Student: The target is a Vibrio type IV pilin: MRLLSGFSSKEWLLTAVVLGGLTAYAVYHSKQRTSDARTAAIQVIFADMQYHVSILNQNAKAFKQEHGADQCVLTAAGYQEFYNGYPETQSECGEQISFFDNLTITDEMKQTDLVFIENNQYSMVGYGNDESPEALMAGKCYAYYRMDGKGADGHSFKVDTSRC

The starting minibinder is: MSEEEREKLYKEAESLVYELVDELIKQNPDFKFAFNLFKKLALSRLKAAYEGNASVEFFKEVISFLKSLLKLVKKAAQ

Backbone model:
């Protein structure tokens, strides 16, 4: 079974270009606010997280796996497990695959002082000194994905850059 | 539309991403990490589009938009 890649469609181009344009625009404005480099980084990370969840959800739909649990689809990072059509934060299809391993920028993210917290309910990344989710959230400089069914679509995102 | 033209336009789009990011870093050195993340993301999506048989027209649209962004960023440097 081959991966369905949407990376070549006009929709994916427009998404990539809009994200690039918004990043350039945000940085142009933040040149006048010298403290915003971490904000820009978190926003790019958040955009990559949203993009990859969207791609993986489209893969699940294409393989009729948008319902139920323990469905495994081959991705660029290996087999990905889905719950109700959305990627699990810790996939158990053979080798364990972290949600962050699916991100385009995963290697670049790991070369910095970012804090990563992940369990069966959520995947979270941000700037902070402690590896507790409460501390990272209180720092208000993070991006977050949750797939435990508490949102309207069985997944949710959150980003907070107000204190980067 | 020829595969040679498609490849040429893909390479041109790549070059524009590099140029855009270099200009952004030049104007905002403190944002180097964020802009390098953006560069990786944009190049990866361009490569995926090329390998997924994105058309000549797709790459022409990408190039037009990237040139517009580059012009905006260079104008902002004034």
């Amino acid at each position: 079974m081959r991966l369905l890649s949407g990376f070549s469609s006009k929709e994916w181009l427009l998404t990539a270009v809009v994200l690039g344009g918004l990043t350039a625009y945000a940085v142009y404005h933040s040149k006048q606010r010298t403290s915003d480099a971490r904000t820009a980084a978190i926003q790019v990370i958040f955009a990559d997280m949203q993009y990859h969840v969207s791609i993986l959800n489209q893969n699940a739909k294409a393989f009729k796996q948008e319902h139920g649990a323990d469905q495994c689809v081959l991705t660029a990072a290996g087999y990905q497990e889905f719950y109700n059509g959305y990627p699990e934060t810790q996939s158990e299809c053979g080798e364990q695959i972290s949600f962050f391993d699916n991100l385009t920028i995963t290697d670049e993210m790991k070369q910095t002082d970012l804090v990563f917290i992940e369990n069966n309910q959520y995947s979270m990344v941000g700037y902070g000194n402690d590896e507790s989710p409460e501390a990272l959230m209180a720092g208000k400089c993070y991006a977050y994905y949750r797939m435990d069914g508490k949102g309207a679509d069985g997944h949710s995102f959150k980003v907070d850059t107000s204190r980067c | 539309m020829s595969e040679e033209e498609r490849e040429k336009l893909y390479k041109e789009a790549e070059s524009l991403v590099y140029e855009l990011v270099d200009e952004l870093i030049k104007q905002n050195p403190d944002f180097k990490f964020a802009f390098n993340l953006f560069k990786k993301l944009a190049l990866s999506r361009l490569k995926a589009a090329y390998e997924g048989n994105a058309s000549v027209e797709f790459f022409k649209e990408v190039i037009s938009f990237l040139k517009s962004l580059l012009k905006l960023v260079k104008k902002a440097a004034q």

Tutor: All structures and outcomes here are model predictions, not experimental measurements.

Student: The first round makes A54M and L69I in the binder, where neither residue holds a steady target contact. How would they change the interaction?

Tutor: They are predicted to strengthen it, so this design becomes the template for further substitutions. M54, in a loop, reaches target F7, and I69, in helix 3, meets target T23. Either added contact could explain the gain.

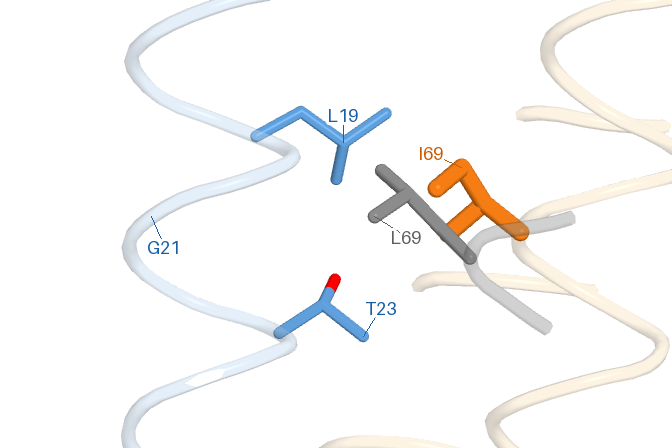
L69I near target L19, G21 and T23, with the old side chain gray, the new one orange and the target blue. These views use one predicted model apiece and draw its polar contacts as dashes; the text goes by what most predictions agree on, which may be fewer bonds.

Student: Binder loop residue F31 lies against target Y25, D36, A37 and A40, and helix 2's L46 against target W12. Would F31H with L46G raise or lower binding?

Tutor: Lower it, the prediction says, so the template stays. H31 keeps only target D36 and A37, G46 hardly reaches W12, and the binder shifts, losing R45's salt bridge to target D48. Both substitutions give up hydrophobic surface, so either may be responsible.

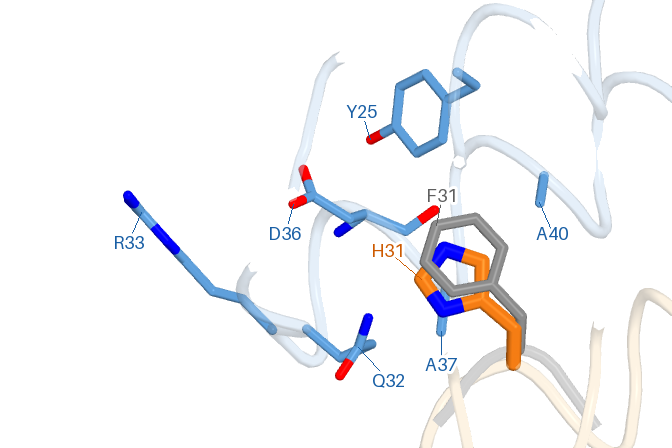
F31H near target Y25, D36, A37 and A40.

Student: The binder's D30 touches target Q32 from the loop, and F35 touches target L22 from helix 2. Would you expect D30N with F35L to destabilise the complex?

Tutor: No, it is likely stabilised, and both join the template. N30 only grazes target Q32 and A37, L35 has no steady partner, and binder M54 gains target S9. These contacts don't readily explain the improvement.

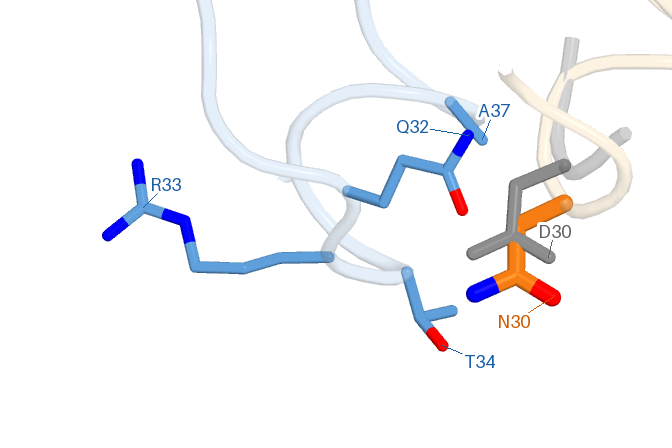
D30N near target Q32 and A37.

Student: Helix 2's F33 contacts target A41, T112 and L114. Does F33L bring stronger binding?

Tutor: No, predicted binding weakens. L33 retains only target A41, suggesting that the larger ring is needed to reach the loop residues T112 and L114.

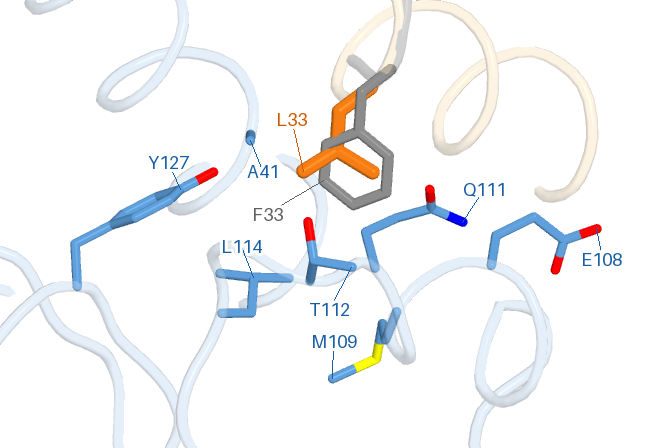
F33L near target A41, T112 and L114.

Student: One turn along, binder L37 nestles against target V44, I45, I105 and E108. What would L37V do to the interaction?

Tutor: It is expected to weaken it greatly, and no reliable bound arrangement emerges. Valine is shorter and branches near the backbone, so it probably cannot fill this largely hydrophobic patch.

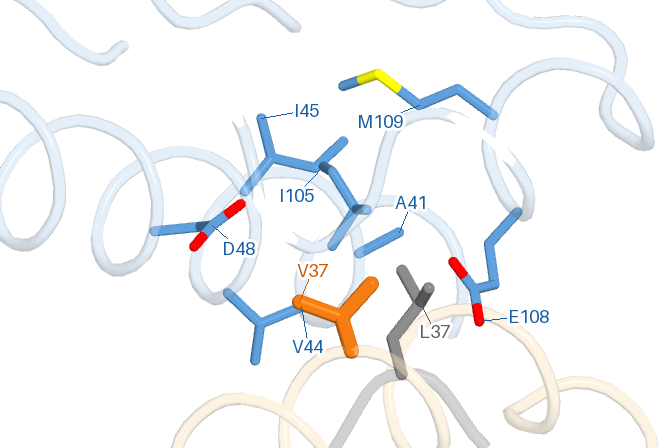
L37V near target V44, I45, I105 and E108.

Student: Binder F31 now touches target Q32, D36, A37 and A40, while F58 in helix 3 has no steady partner. Would F31V with F58A raise or lower binding?

Tutor: Lower it sharply, in the prediction, with the binder's placement left uncertain. Losing the ring at 31 is a plausible cause, though F58 might support the binder's own fold.

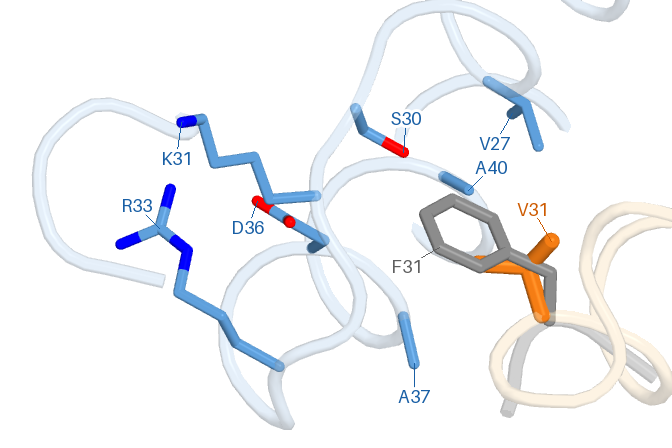
F31V near target D36, A37 and A40.

Student: Would F31D with L37M destabilise the complex? The originals cover the target's patches around A40 and I45, respectively.

Tutor: Yes, severely, according to the model, which finds no convincing way to dock it. Aspartate could be repelled by target D36, but the methionine's share cannot be separated.

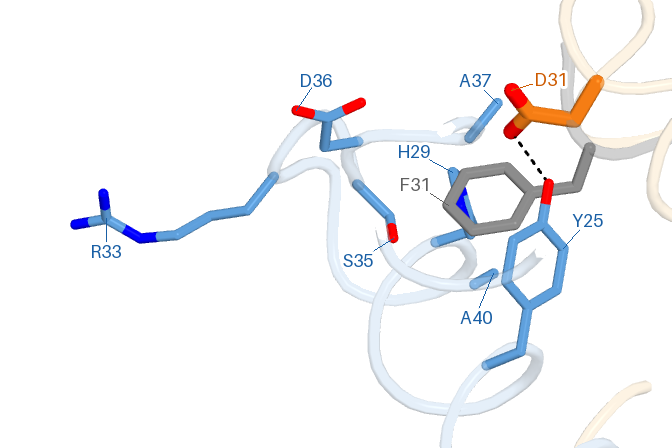
F31D near target D36, A37 and A40.

Student: Binder A34, in helix 2, sits against target A40 and A41. Does A34Q give stronger binding?

Tutor: No, computed binding is far weaker, with no trustworthy bound structure. Facing two target alanines, a long polar side chain probably finds neither room nor hydrogen-bond partners.

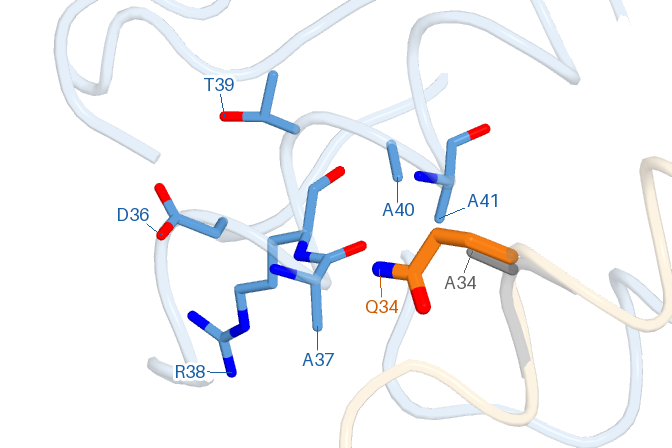
A34Q overlaid on the template's pose, near target A40 and A41.

Student: How would A34V, against those same alanines, change the interaction?

Tutor: It would likely weaken it, though less than glutamine does. V34 keeps both contacts and adds target V44. An extra contact need not help: even this modest bulk may push the helices apart.

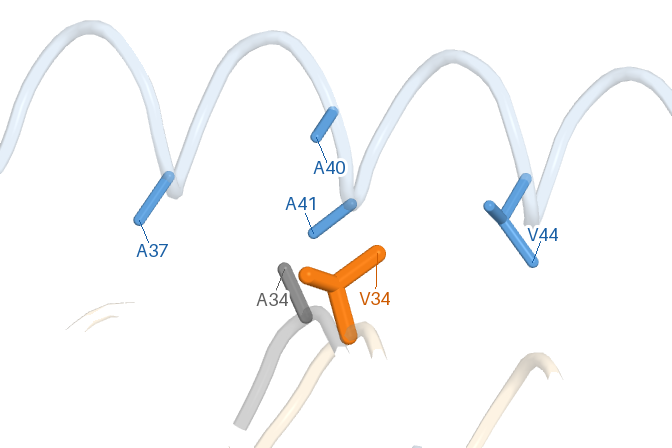
A34V near target A40, A41 and V44.

Student: Helix 2's L41 leans on target D48. Would L41M raise or lower binding?

Tutor: Raise it, by the prediction, and M41 enters the template. It keeps target D48 and adds V18, while binder R45 moves its hydrogen bond from target T104 to T15. The flexible, unbranched chain may fit better between the target's helices.

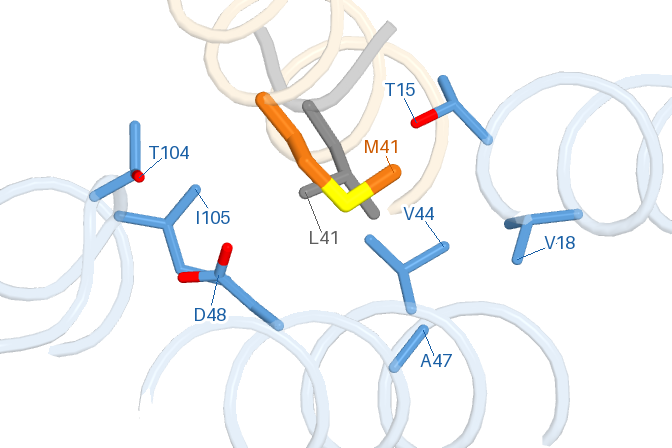
L41M near target V18, D48 and T104.

Student: Binder F33 still touches target A41, T112 and L114, and helix 3's V62 touches target W12. Would F33L with V62E destabilise the complex?

Tutor: Yes, the model expects a large loss and cannot place the binder with confidence. F33L was already unfavorable alone, and a charge against the tryptophan probably adds to the cost.

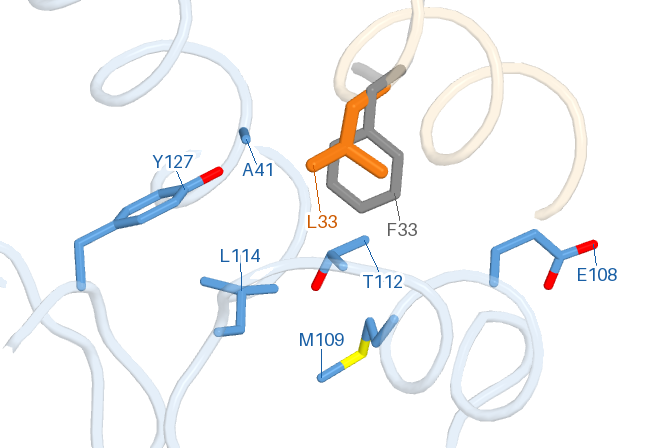
F33L near target A41, T112 and L114.

Student: Binder L35 now rests on target L22, and helix 3's L66 just brushes target L19. Does L35I with L66F strengthen binding?

Tutor: No, modelled binding weakens. F66 meets target W12 and L19, but I35 scarcely reaches L22. Binder L46 also loses target W12, and binder F38 loses target V18, so the new ring may be displacing existing packing.

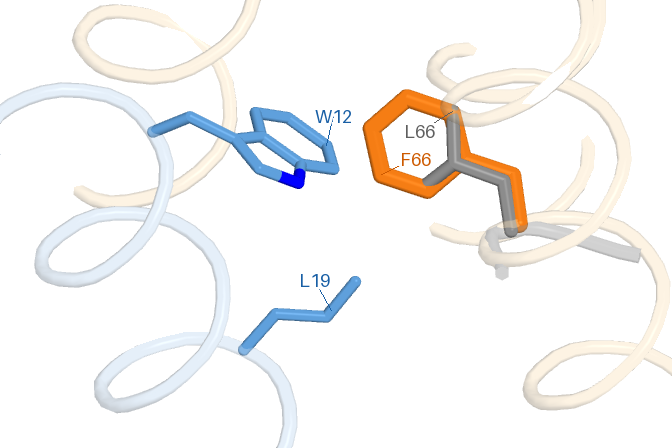
L66F near target W12 and L19.

Student: F38, in the binder's helix 2, contacts target T15, V18, L19, L22 and V44. How would F38A change the interaction?

Tutor: It is predicted to strengthen it, so A38 is carried forward. Alanine only skims target V18, L19, L22 and V44. Binder L24 gains target T23, while binder L20 loses target L19. Perhaps the ring was crowding the interface, though the contacts alone don't settle it.

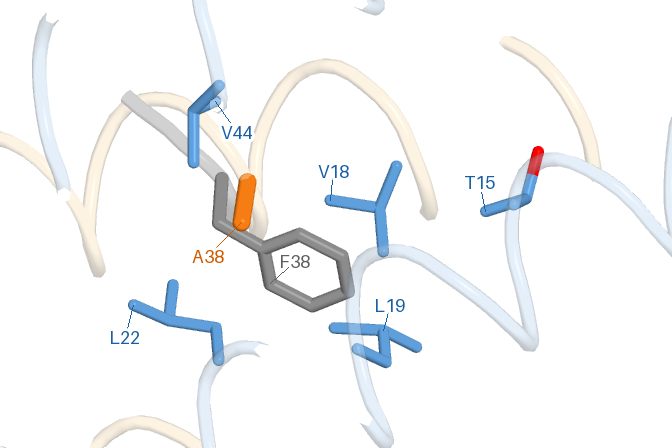
F38A near target T15, V18, L19, L22 and V44.

Student: Binder F31 now spans target Y25, A26, Q32, D36, A37 and A40, and binder A34 touches target L22, A40 and A41. Would F31R with A34F raise or lower binding?

Tutor: Most likely lower it drastically; no dependable pose is predicted. Phenylalanine at 34 fits the suspected crowding there, although arginine at 31 may also contribute.

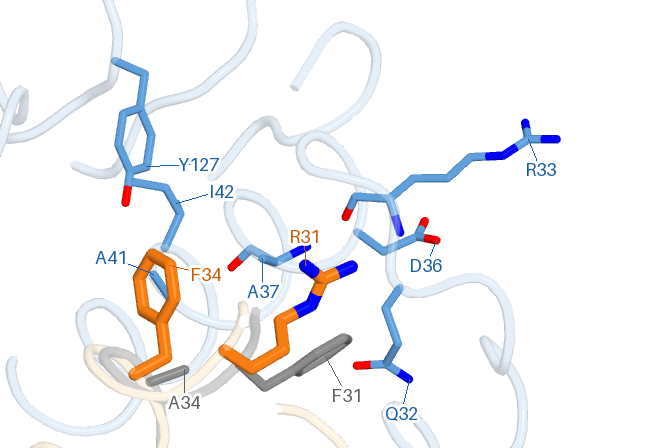
F31R and A34F overlaid on the template's pose, near target D36, A37 and A41.

Student: Helix 2's R45 lies along target F7, T15 and Y51, with a hydrogen bond to T15 and a salt bridge to D48. Would R45F destabilise the complex?

Tutor: Yes, the predicted loss is large. F45 touches target E11 and Y51, but its ring can form neither polar link, which probably explains the drop.

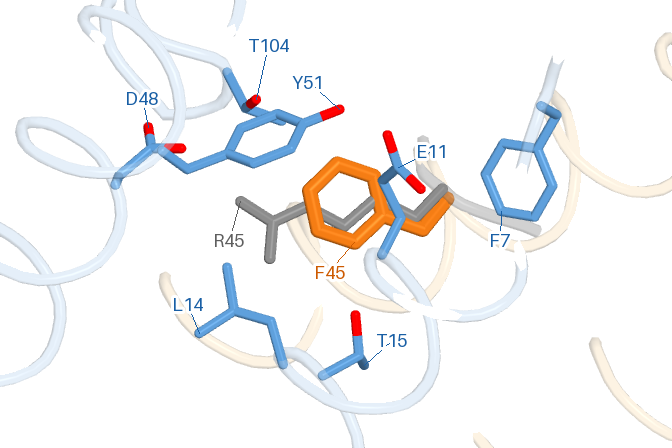
R45F near target E11, T15, D48 and Y51.

Student: Binder L37 contacts target V44, I45, T104 and I105. Nearby, binder K40 touches target T104 and forms a salt bridge with E108. Does L37A with K40F bring stronger binding?

Tutor: No, predicted binding is much weaker. A37 keeps only target I105, and F40 lies against E108 without pairing with its charge. Lost packing and the lost salt bridge could both matter.

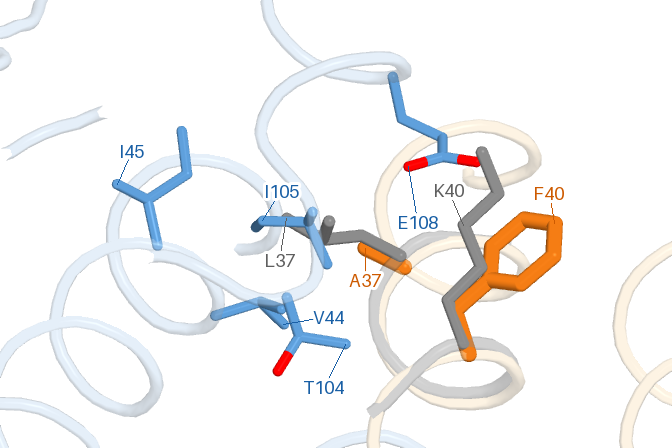
L37A and K40F near target V44, I45, I105 and E108.

Student: Binder F31 holds its patch from target Y25 to A40, and F58 now touches target W12. How would F31N with F58L change the interaction?

Tutor: The model expects it to weaken greatly, leaving the bound arrangement unresolved. Two aromatic contacts are replaced at once, so neither can be singled out.

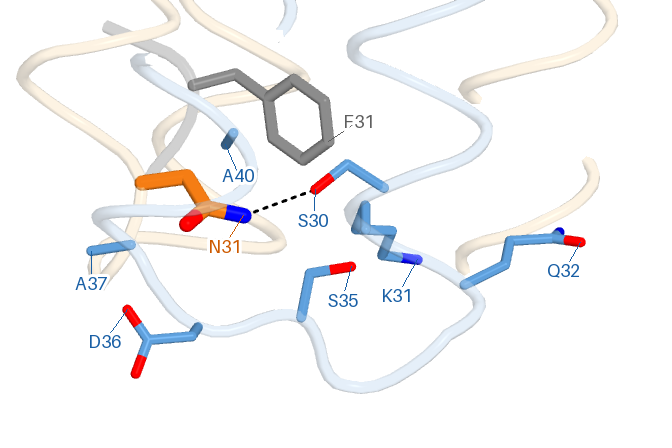
F31N near target Q32, D36, A37 and A40.

Student: In helix 2, L37 sits in the patch around target I45, and A42 touches target L19. Would L37M with A42P raise or lower binding?

Tutor: Lower it substantially, in the prediction. M37 contacts target A41, V44, I45, I105 and E108, and P42 meets target W12 and L19, but binder N28 loses its hydrogen bond to target Q32. Proline may distort the helix, though methionine was never tried alone at 37.

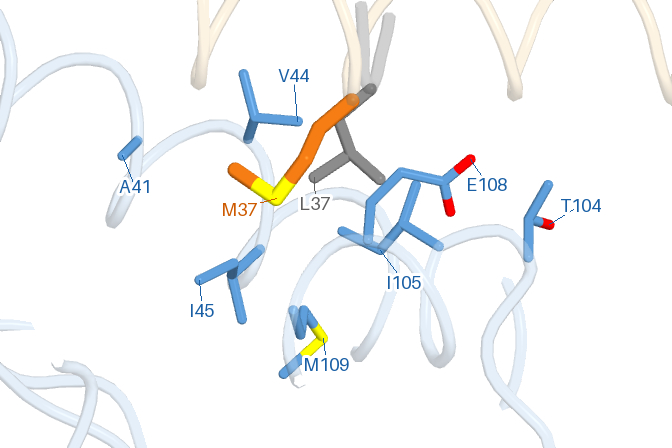
L37M near target V44, I45, I105 and E108.

Student: Which design is best overall, and what does this target want?

Tutor: The template carrying D30N, F35L, F38A, L41M, A54M and L69I, which is predicted to bind far better than the start: MSEEEREKLYKEAESLVYELVDELIKQNPNFKFALNLAKKMALSRLKAAYEGNMSVEFFKEVISFLKSILKLVKKAAQ

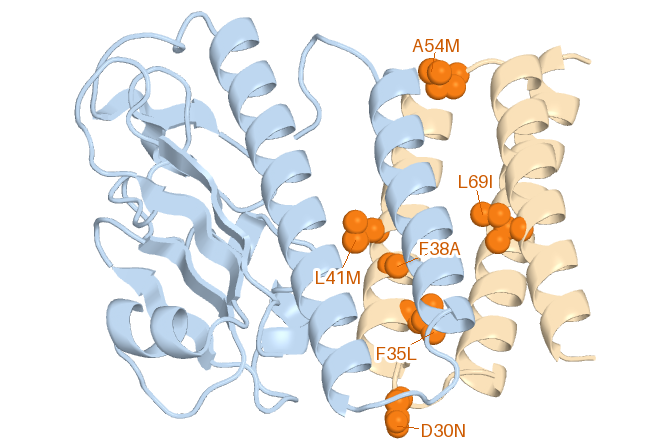
The final complex, with the target pale blue, the binder pale orange and side chains that differ from the start as orange spheres.

Tutor: The predictions favor an interface carried by the binder's helix 2 and the preceding loop. They favor aromatic F33 reaching target T112 and L114, leucine at 37 against target V44, I45 and I105, and flexible M41 beside target V18. Positions 34 and 38 do best with alanine among the residues tried. R45 supplies a positive charge for target D48 and a hydrogen bond to T15.

The evidence is less direct for F31 over target A37 and A40, K40 opposite target E108, and the hydrophobic residues around target F7, W12 and T23, since these only changed in pairs. The predictions argue against bulk at 34 or 38, shrinking 33 or 37, losing the charge at 45 and, more tentatively, replacing F31 or putting proline inside helix 2.